Client: The surface my binder covers is a mostly helical face of a tetracyclin repressor-like C-terminal domain-containing protein from Gammaproteobacteria, including its N-terminal end. The binder is a 94-residue minibinder.

The target: MLTDKLKSSLKNPKLNAWDSVNAYFDEAILNVSNKHRSMGCLLVNSLCESINYDKNMKKVVRGALSSIRKAIVARLKEAQSKGKLRKGVSVEFAADVLMNTLHGLRVNSRDGKNAKQLKELIKHSVNTLKK

The starting binder: SKEEELAELEELFRRALRKLLRIFRRAQAGEADQELPEEDKPTEEELEAMHTIVIMLRYYIDDETAAAVLQADPDDEDAIDKHAKFFAEYIMNN

The predicted pose of the binder on its target:
């Protein structure tokens, strides 16, 4: 699928499940650590917020987010099967935690967090899910 | 060939971006939830390309470039072509 190229770290068979998740978030952190306080951030947020008031945009944005979540779920199921997911944590809840963290990267960057701080947030979020 | 693959991706992104911007403009203009004109309805392939564009704009592309894309006039063929080539090349190189 076309989006599979954008999710290459999540799909990389040479990486174990947690390494693939960490690599994916490292890429995302690099991309959102731009220091520009810009129209682009507002416009991208507006594009994504349109899910709340337009059925046509909902189809586009929700589909995009679902494709990322599915790739994360696949690696979380792999972690679970190898006993690497923390006991009491479902795959679906772990996916929700990671998606919530992913959604928050741009907001946290605008709030003044640098790449190192964002990496620590991701590391903590992943650690709550690891065995 | 890679050259044919790139040209096909450029054309796909051109169609998908133009339609995405029109749909977004309609939502912004208070025409939310209205049935799209037939010419603005995405095919399944175009919808997948739109998903890819959204992911790139949100997570991979710097804010200045994302602003240029989202502010583009969907009827400005030069702007659409420029951005479609950017997306296609991004996918081919990553």

Consultant: The binder's second helix lies across target Leu2, Leu6, Val60 and Ala64. Its first helix and the following loop cover the area around target Met57, while its third helix meets target Met39 and Leu43. All the structures and binding effects we discuss, however believable, are computed rather than measured.

Client: What happens with isoleucine in place of Leu9 and glutamate in place of Ala49? Both binder residues only graze target Leu2.

Consultant: The prediction puts this variant level with the reference, meaning the best design so far, so neither swap is kept. Ile9 has no steady contact, and Glu49 still just brushes target Leu2. Both probably sit too far out for these changes to matter.

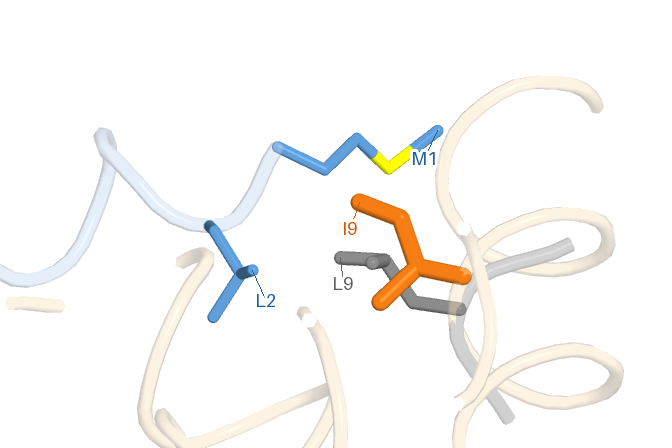
Isoleucine in place of Leu9 near target Met1 and Leu2, with the old side chain gray, the new one orange and target residues blue. Throughout, dashed lines are the polar contacts of just the one model drawn; the text counts only contacts that most of the models share.

Client: And leucine in place of both Phe13 and Tyr60? Phe13 rests on target Leu2, while Tyr60 touches target Leu6 and hydrogen-bonds to its backbone.

Consultant: It is a predicted tie, and the reference stays. Leu13 hardly reaches the target. Leu60 gives up the old bond but touches target Leu6 and Glu27, and its backbone bonds to target Asn31. Gains may offset losses.

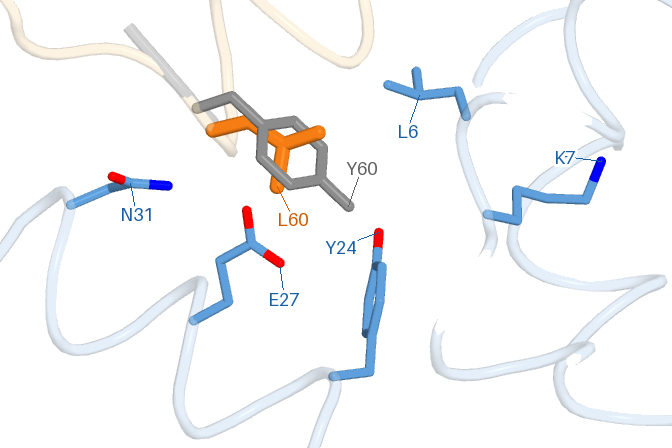
Leucine in place of Tyr60, with target Leu6, Glu27 and Asn31.

Client: What about phenylalanine in place of Leu57 and tyrosine in place of Ala67? Leu57 skims target Val44, Leu47 and Arg106, and Ala67 meets target Met39.

Consultant: The variant comes out neither ahead nor behind, and is set aside. Phe57 settles against target Val44 and Leu47, with a backbone bond to Arg106, and Tyr67 covers target Met39, Gly40 and Leu43. Binder Arg58 and Asp63 lose contacts, perhaps cancelling the added packing.

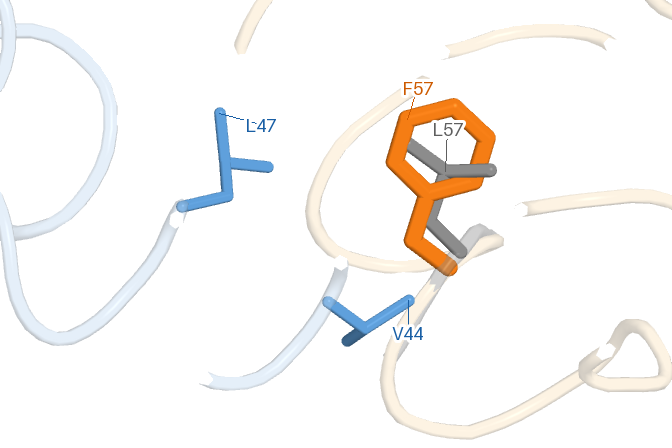
Phenylalanine in place of Leu57, beside target Val44 and Leu47.

Client: Take isoleucine in place of Leu20 and lysine in place of Glu48. Leu20 lies against target Met57; Glu48 touches target Met1 and Leu2 and bonds to the Leu2 backbone.

Consultant: The prediction is about unchanged, so the reference stands. Ile20 only grazes target Met57, and Lys48 keeps just target Met1. Lysine's side chain cannot accept a backbone hydrogen bond as a carboxylate can, yet this pair shows no clear cost.

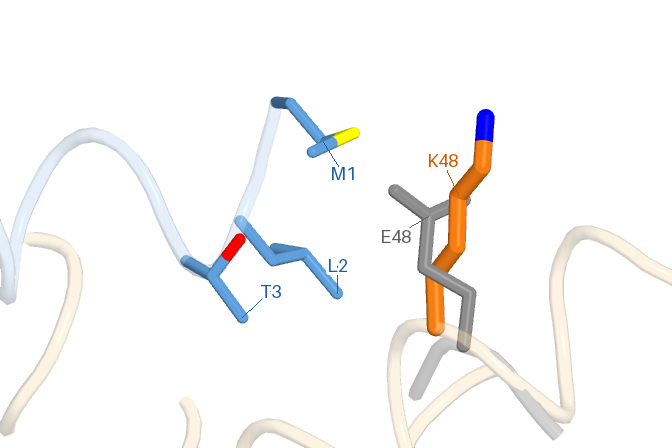
Lysine in place of Glu48, near target Met1, Leu2 and Thr3.

Client: How about tryptophan in place of Phe24, with aspartate in place of that same Glu48? Phe24 sits against target Ser46, Leu47 and Met57.

Consultant: This variant comes out ahead in the prediction and becomes the reference. Both new residues keep their predecessors' partners, and binder Thr52 gains a bond to the backbone of target Thr3, though some polar contacts elsewhere disappear. The larger ring may fill its mostly hydrophobic patch better, or the shorter acid may hold its bond with less flexibility. Neither swap can take the credit alone.

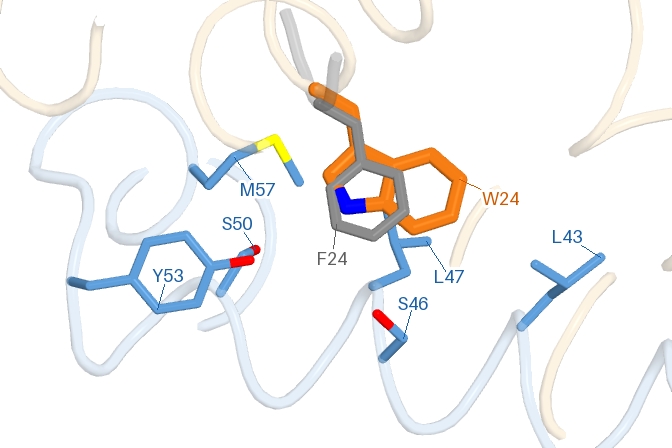
Tryptophan in place of Phe24, among target Ser46, Leu47 and Met57.

Client: Then methionine in place of Asp48, which touches target Met1 and Leu2 and bonds to the latter's backbone?

Consultant: The two come out level, and aspartate stays. Met48 touches only target Met1, while binder Tyr59 regains a backbone bond to target Asn31, which might compensate in this setting.

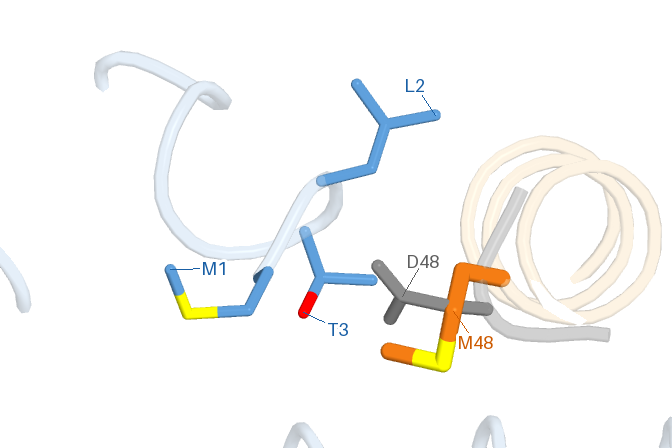
Methionine in place of Asp48, beside target Met1, Leu2 and Thr3.

Client: What of threonine in place of Val54 and glycine in place of Met56? The old residues contact target Ala64 and Leu6, respectively.

Consultant: No real difference emerges in the prediction, and neither swap is adopted. Threonine, shaped much like valine, still meets target Ala64. Glycine nearly loses target Leu6, suggesting that the methionine contact is dispensable here.

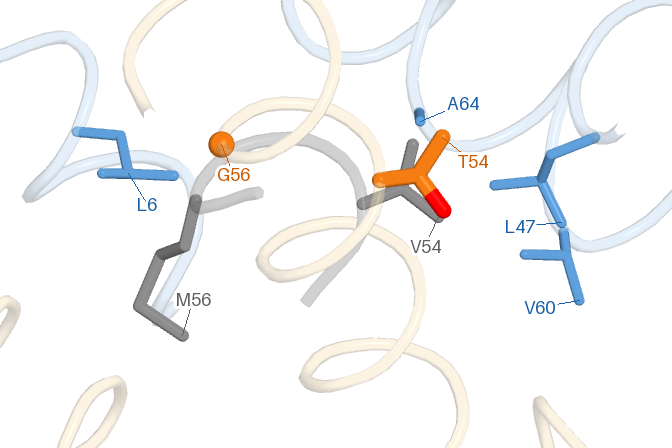
Threonine in place of Val54 and glycine in place of Met56, with target Leu6 and Ala64.

Client: And histidine in place of Gln71, which leans on target Leu43?

Consultant: That ties with the reference, so glutamine remains. Histidine meets the same leucine, and a salt bridge between binder Glu35 and target Lys55 returns without evident benefit. Either polar side chain seems adequate.

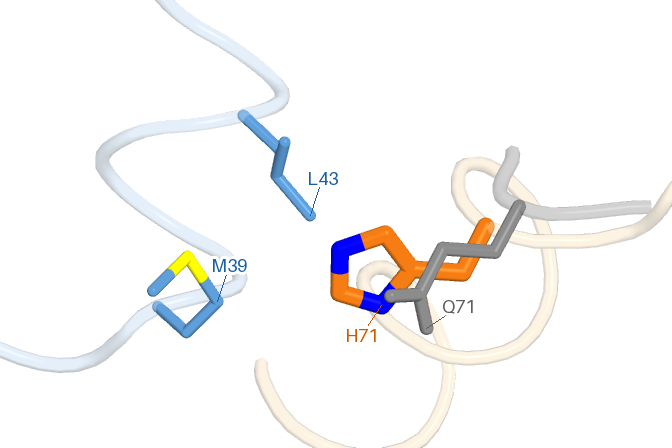
Histidine in place of Gln71, near target Met39 and Leu43.

Client: What does tyrosine in place of Ala67 do alone? The alanine touches target Met39.

Consultant: It leaves the prediction about where it is, and is not kept. The ring again extends from target Met39 to Gly40 and Leu43, so covering more of this patch apparently adds little.

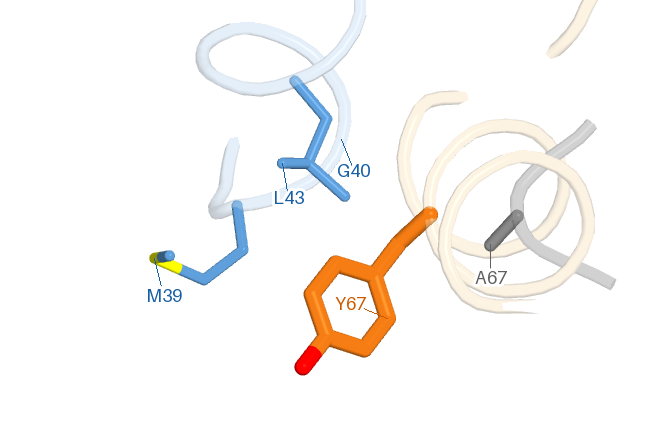
Tyrosine in place of Ala67, with target Met39, Gly40 and Leu43.

Client: Consider glycine in place of Ala32 and glutamine in place of His51. Ala32 contacts target Tyr53 and Asp54; His51 lies over target Val60, Gly63 and Ala64.

Consultant: The variant draws level, leaving the reference unchanged. Gly32 only brushes the target, while Gln51 keeps histidine's partners and bonds to the backbone of target Lys59. That bond may balance the looser loop contact.

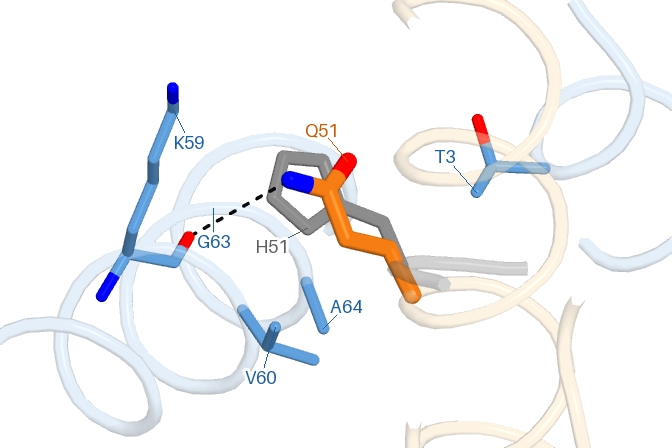
Glutamine in place of His51, by target Lys59, Val60, Gly63 and Ala64.

Client: What about tyrosine in place of Ala49 and tryptophan in place of Leu70? Ala49 skims target Leu2, and Leu70 rests on target Leu43 and Val44.

Consultant: Neither design leads in the prediction, so the reference holds. Tyr49 now presses on target Leu2, and Trp70 shifts to target Leu47 and Met57. With contacts also gained and lost elsewhere, the bulk seems to rearrange the packing without improving it.

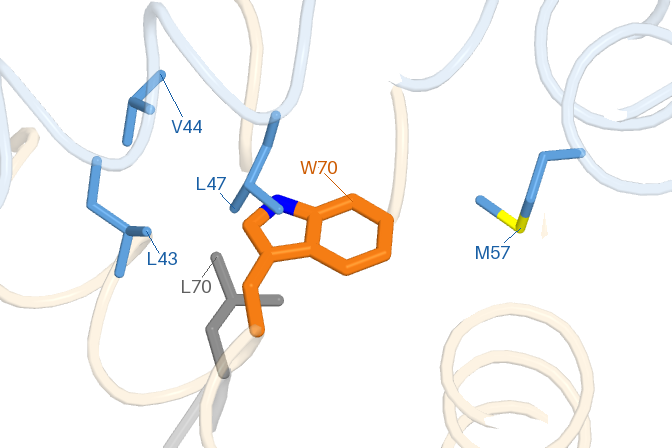
Tryptophan in place of Leu70, among target Leu43, Val44, Leu47 and Met57.

Client: And lysine in place of Leu57 with aspartate in place of Arg58? Leu57 grazes target Val44. Arg58 touches that valine, makes a backbone bond to target Asn31 and sits near the like-charged target Arg106.

Consultant: The predicted result is even, and both swaps are dropped. Lys57 finds no steady partner, and Asp58 scarcely reaches target Cys41 and Arg106. Relief from charge repulsion may be paid for in lost packing.

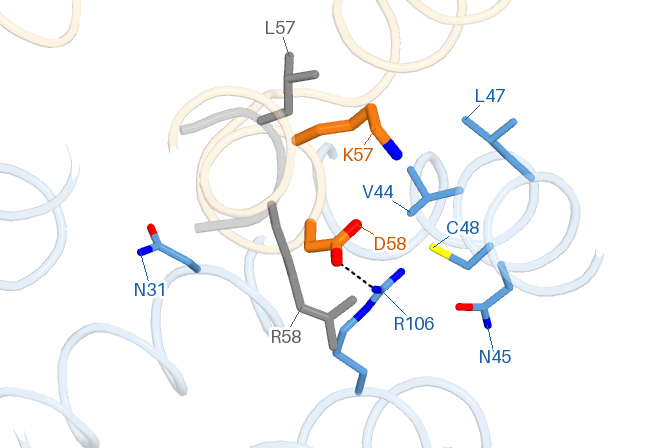
Aspartate in place of Arg58 and lysine in place of Leu57, near target Asn31, Val44 and Arg106.

Client: How do alanine in place of Thr52 and leucine in place of Ile55 fare? Thr52 touches target Leu2 and Leu6 and bonds to the Thr3 backbone. Ile55 sits among target Thr3, Leu6, Ala64 and Ile68.

Consultant: Together they come out ahead in the prediction, and both carry forward. Ala52 makes only light contact, Leu55 keeps the same neighbors, and binder Glu35 recovers its salt bridge to target Lys55. The contacts don't readily explain the gain. Leucine may fit better, and both swaps replace beta-branched residues with ones that favor a helix, but their effects can't be separated.

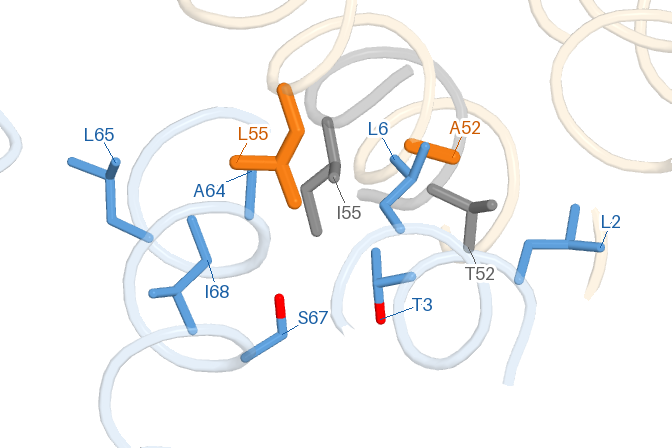
Leucine in place of Ile55 and alanine in place of Thr52, with target Leu2, Thr3, Leu6, Ala64 and Ile68.

Client: What about serine in place of Tyr60? The tyrosine now touches target Leu6, Tyr24 and Asn31, bonding to Tyr24 and the Leu6 backbone.

Consultant: The prediction puts serine ahead, making this the new reference. Ser60 only brushes target Leu6 and Val32, while binder Tyr59 gains contact with target Ala28, and binder Asp33 adds a backbone bond to target Lys55. Removing the ring may let its neighbors settle. Leucine, which ties earlier as part of a pair, may be too bulky to do the same.

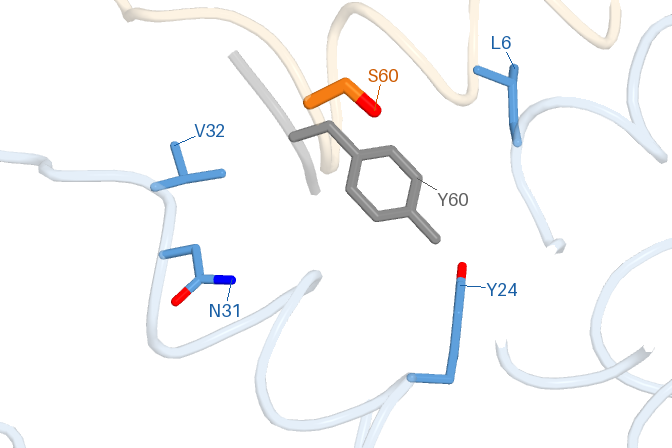
Serine in place of Tyr60, near target Leu6, Tyr24, Asn31 and Val32.

Client: On this reference, what about glycine in place of Ala32 and glutamine in place of His51? The old residues have the same partners as before, and His51 also bonds to the backbone of target Lys59.

Consultant: Once more the pair comes out level and is left out. Gln51 keeps the packing but lacks that bond. Gly32 makes a backbone bond to target Asp54 as binder Asp33 loses its own to target Asp54 and Lys55. These polar contacts appear exchangeable.

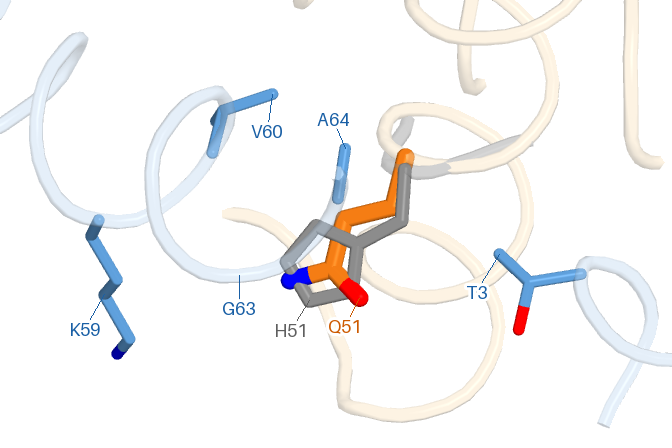
Glutamine in place of His51, with target Lys59, Val60, Gly63 and Ala64.

Client: And valine in place of Trp24 with glutamine in place of Asp48? Trp24 covers target Ser46, Leu47 and Met57; Asp48 still touches target Met1 and Leu2, with its bond to the Leu2 backbone.

Consultant: This variant comes out far behind in the prediction and is discarded. Val24 touches target Ile51 instead of the ring's patch, and Gln48 retains only target Met1. Valine is probably too small to span that patch, though either swap could contribute to the drop.

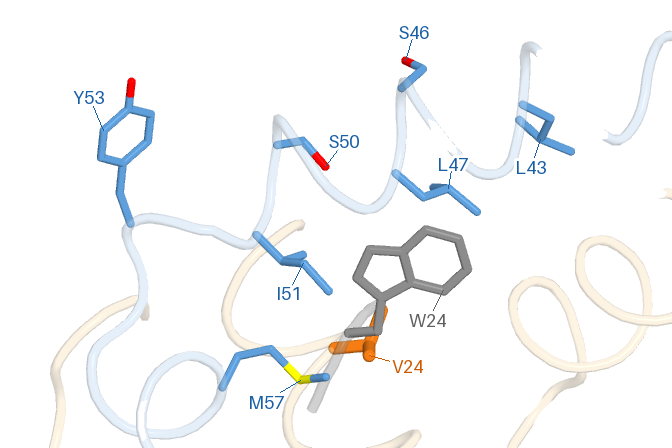
Valine in place of Trp24, among target Ser46, Leu47, Ile51 and Met57.

Client: What does methionine in place of Asp48 do on this reference, where aspartate has those same contacts?

Consultant: Here it falls behind in the prediction, so aspartate stays. Met48 again loses target Leu2 and the hydrogen bond. This time binder Leu9 also leaves target Leu2, and binder Tyr59 loses target Ala28 and Arg106. Since this swap ties earlier, as does the variant with lysine, the acid's value seems to depend on the surrounding design.

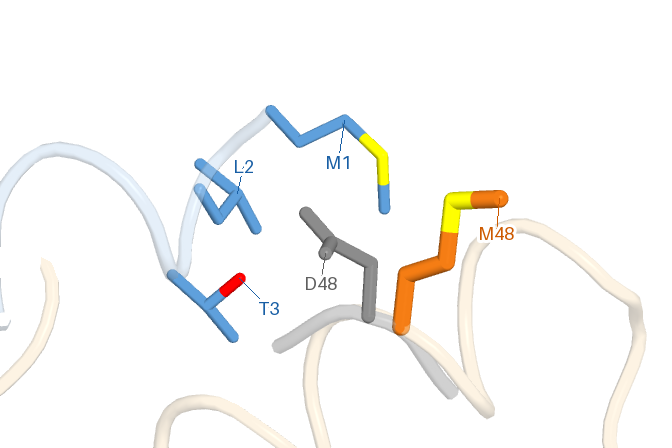
Methionine in place of Asp48, near target Met1, Leu2 and Thr3.

Client: Which design is best overall?

Consultant: The one carrying Trp24, Asp48, Ala52, Leu55 and Ser60. It comes out far ahead of the start in the prediction, with a confidently modelled interface.

Its sequence: SKEEELAELEELFRRALRKLLRIWRRAQAGEADQELPEEDKPTEEELDAMHAIVLMLRYSIDDETAAAVLQADPDDEDAIDKHAKFFAEYIMNN

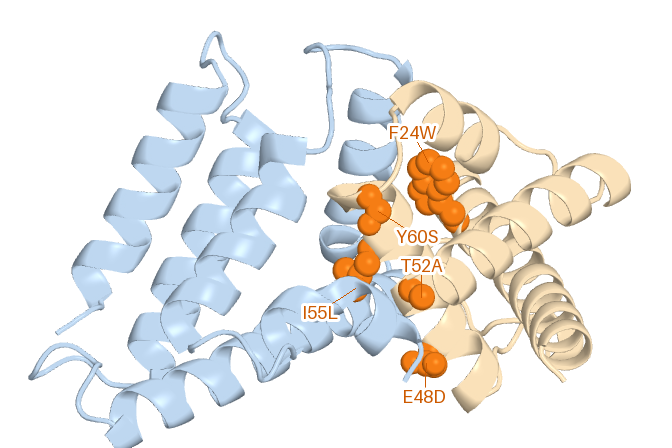
The whole final complex, with the target pale blue, the binder pale orange and the side chains that differ from the start as orange spheres.

Client: So what does this target want from a binder?

Consultant: The predictions favor a large aromatic at binder position 24, over target Leu47 and Met57, and a short acid at 48, bonding to the backbone of target Leu2. They favor leucine at 55, between target Leu6, Ala64 and Ile68, together with alanine at 52. Those gains come in pairs, whereas the preference for small serine over tyrosine at 60 rests on a single swap. Around them, binder His51 covers target Val60, and binder Tyr59 reaches target Ile68 and Leu102.

Extra bulk at binder positions 49, 57, 67 and 70 brings no predicted gain in these variants, even where it adds contact. What the predictions advise against is methionine at 48 once the other favored residues are present and, above all, shrinking the ring at 24 to valine while also giving up that acid.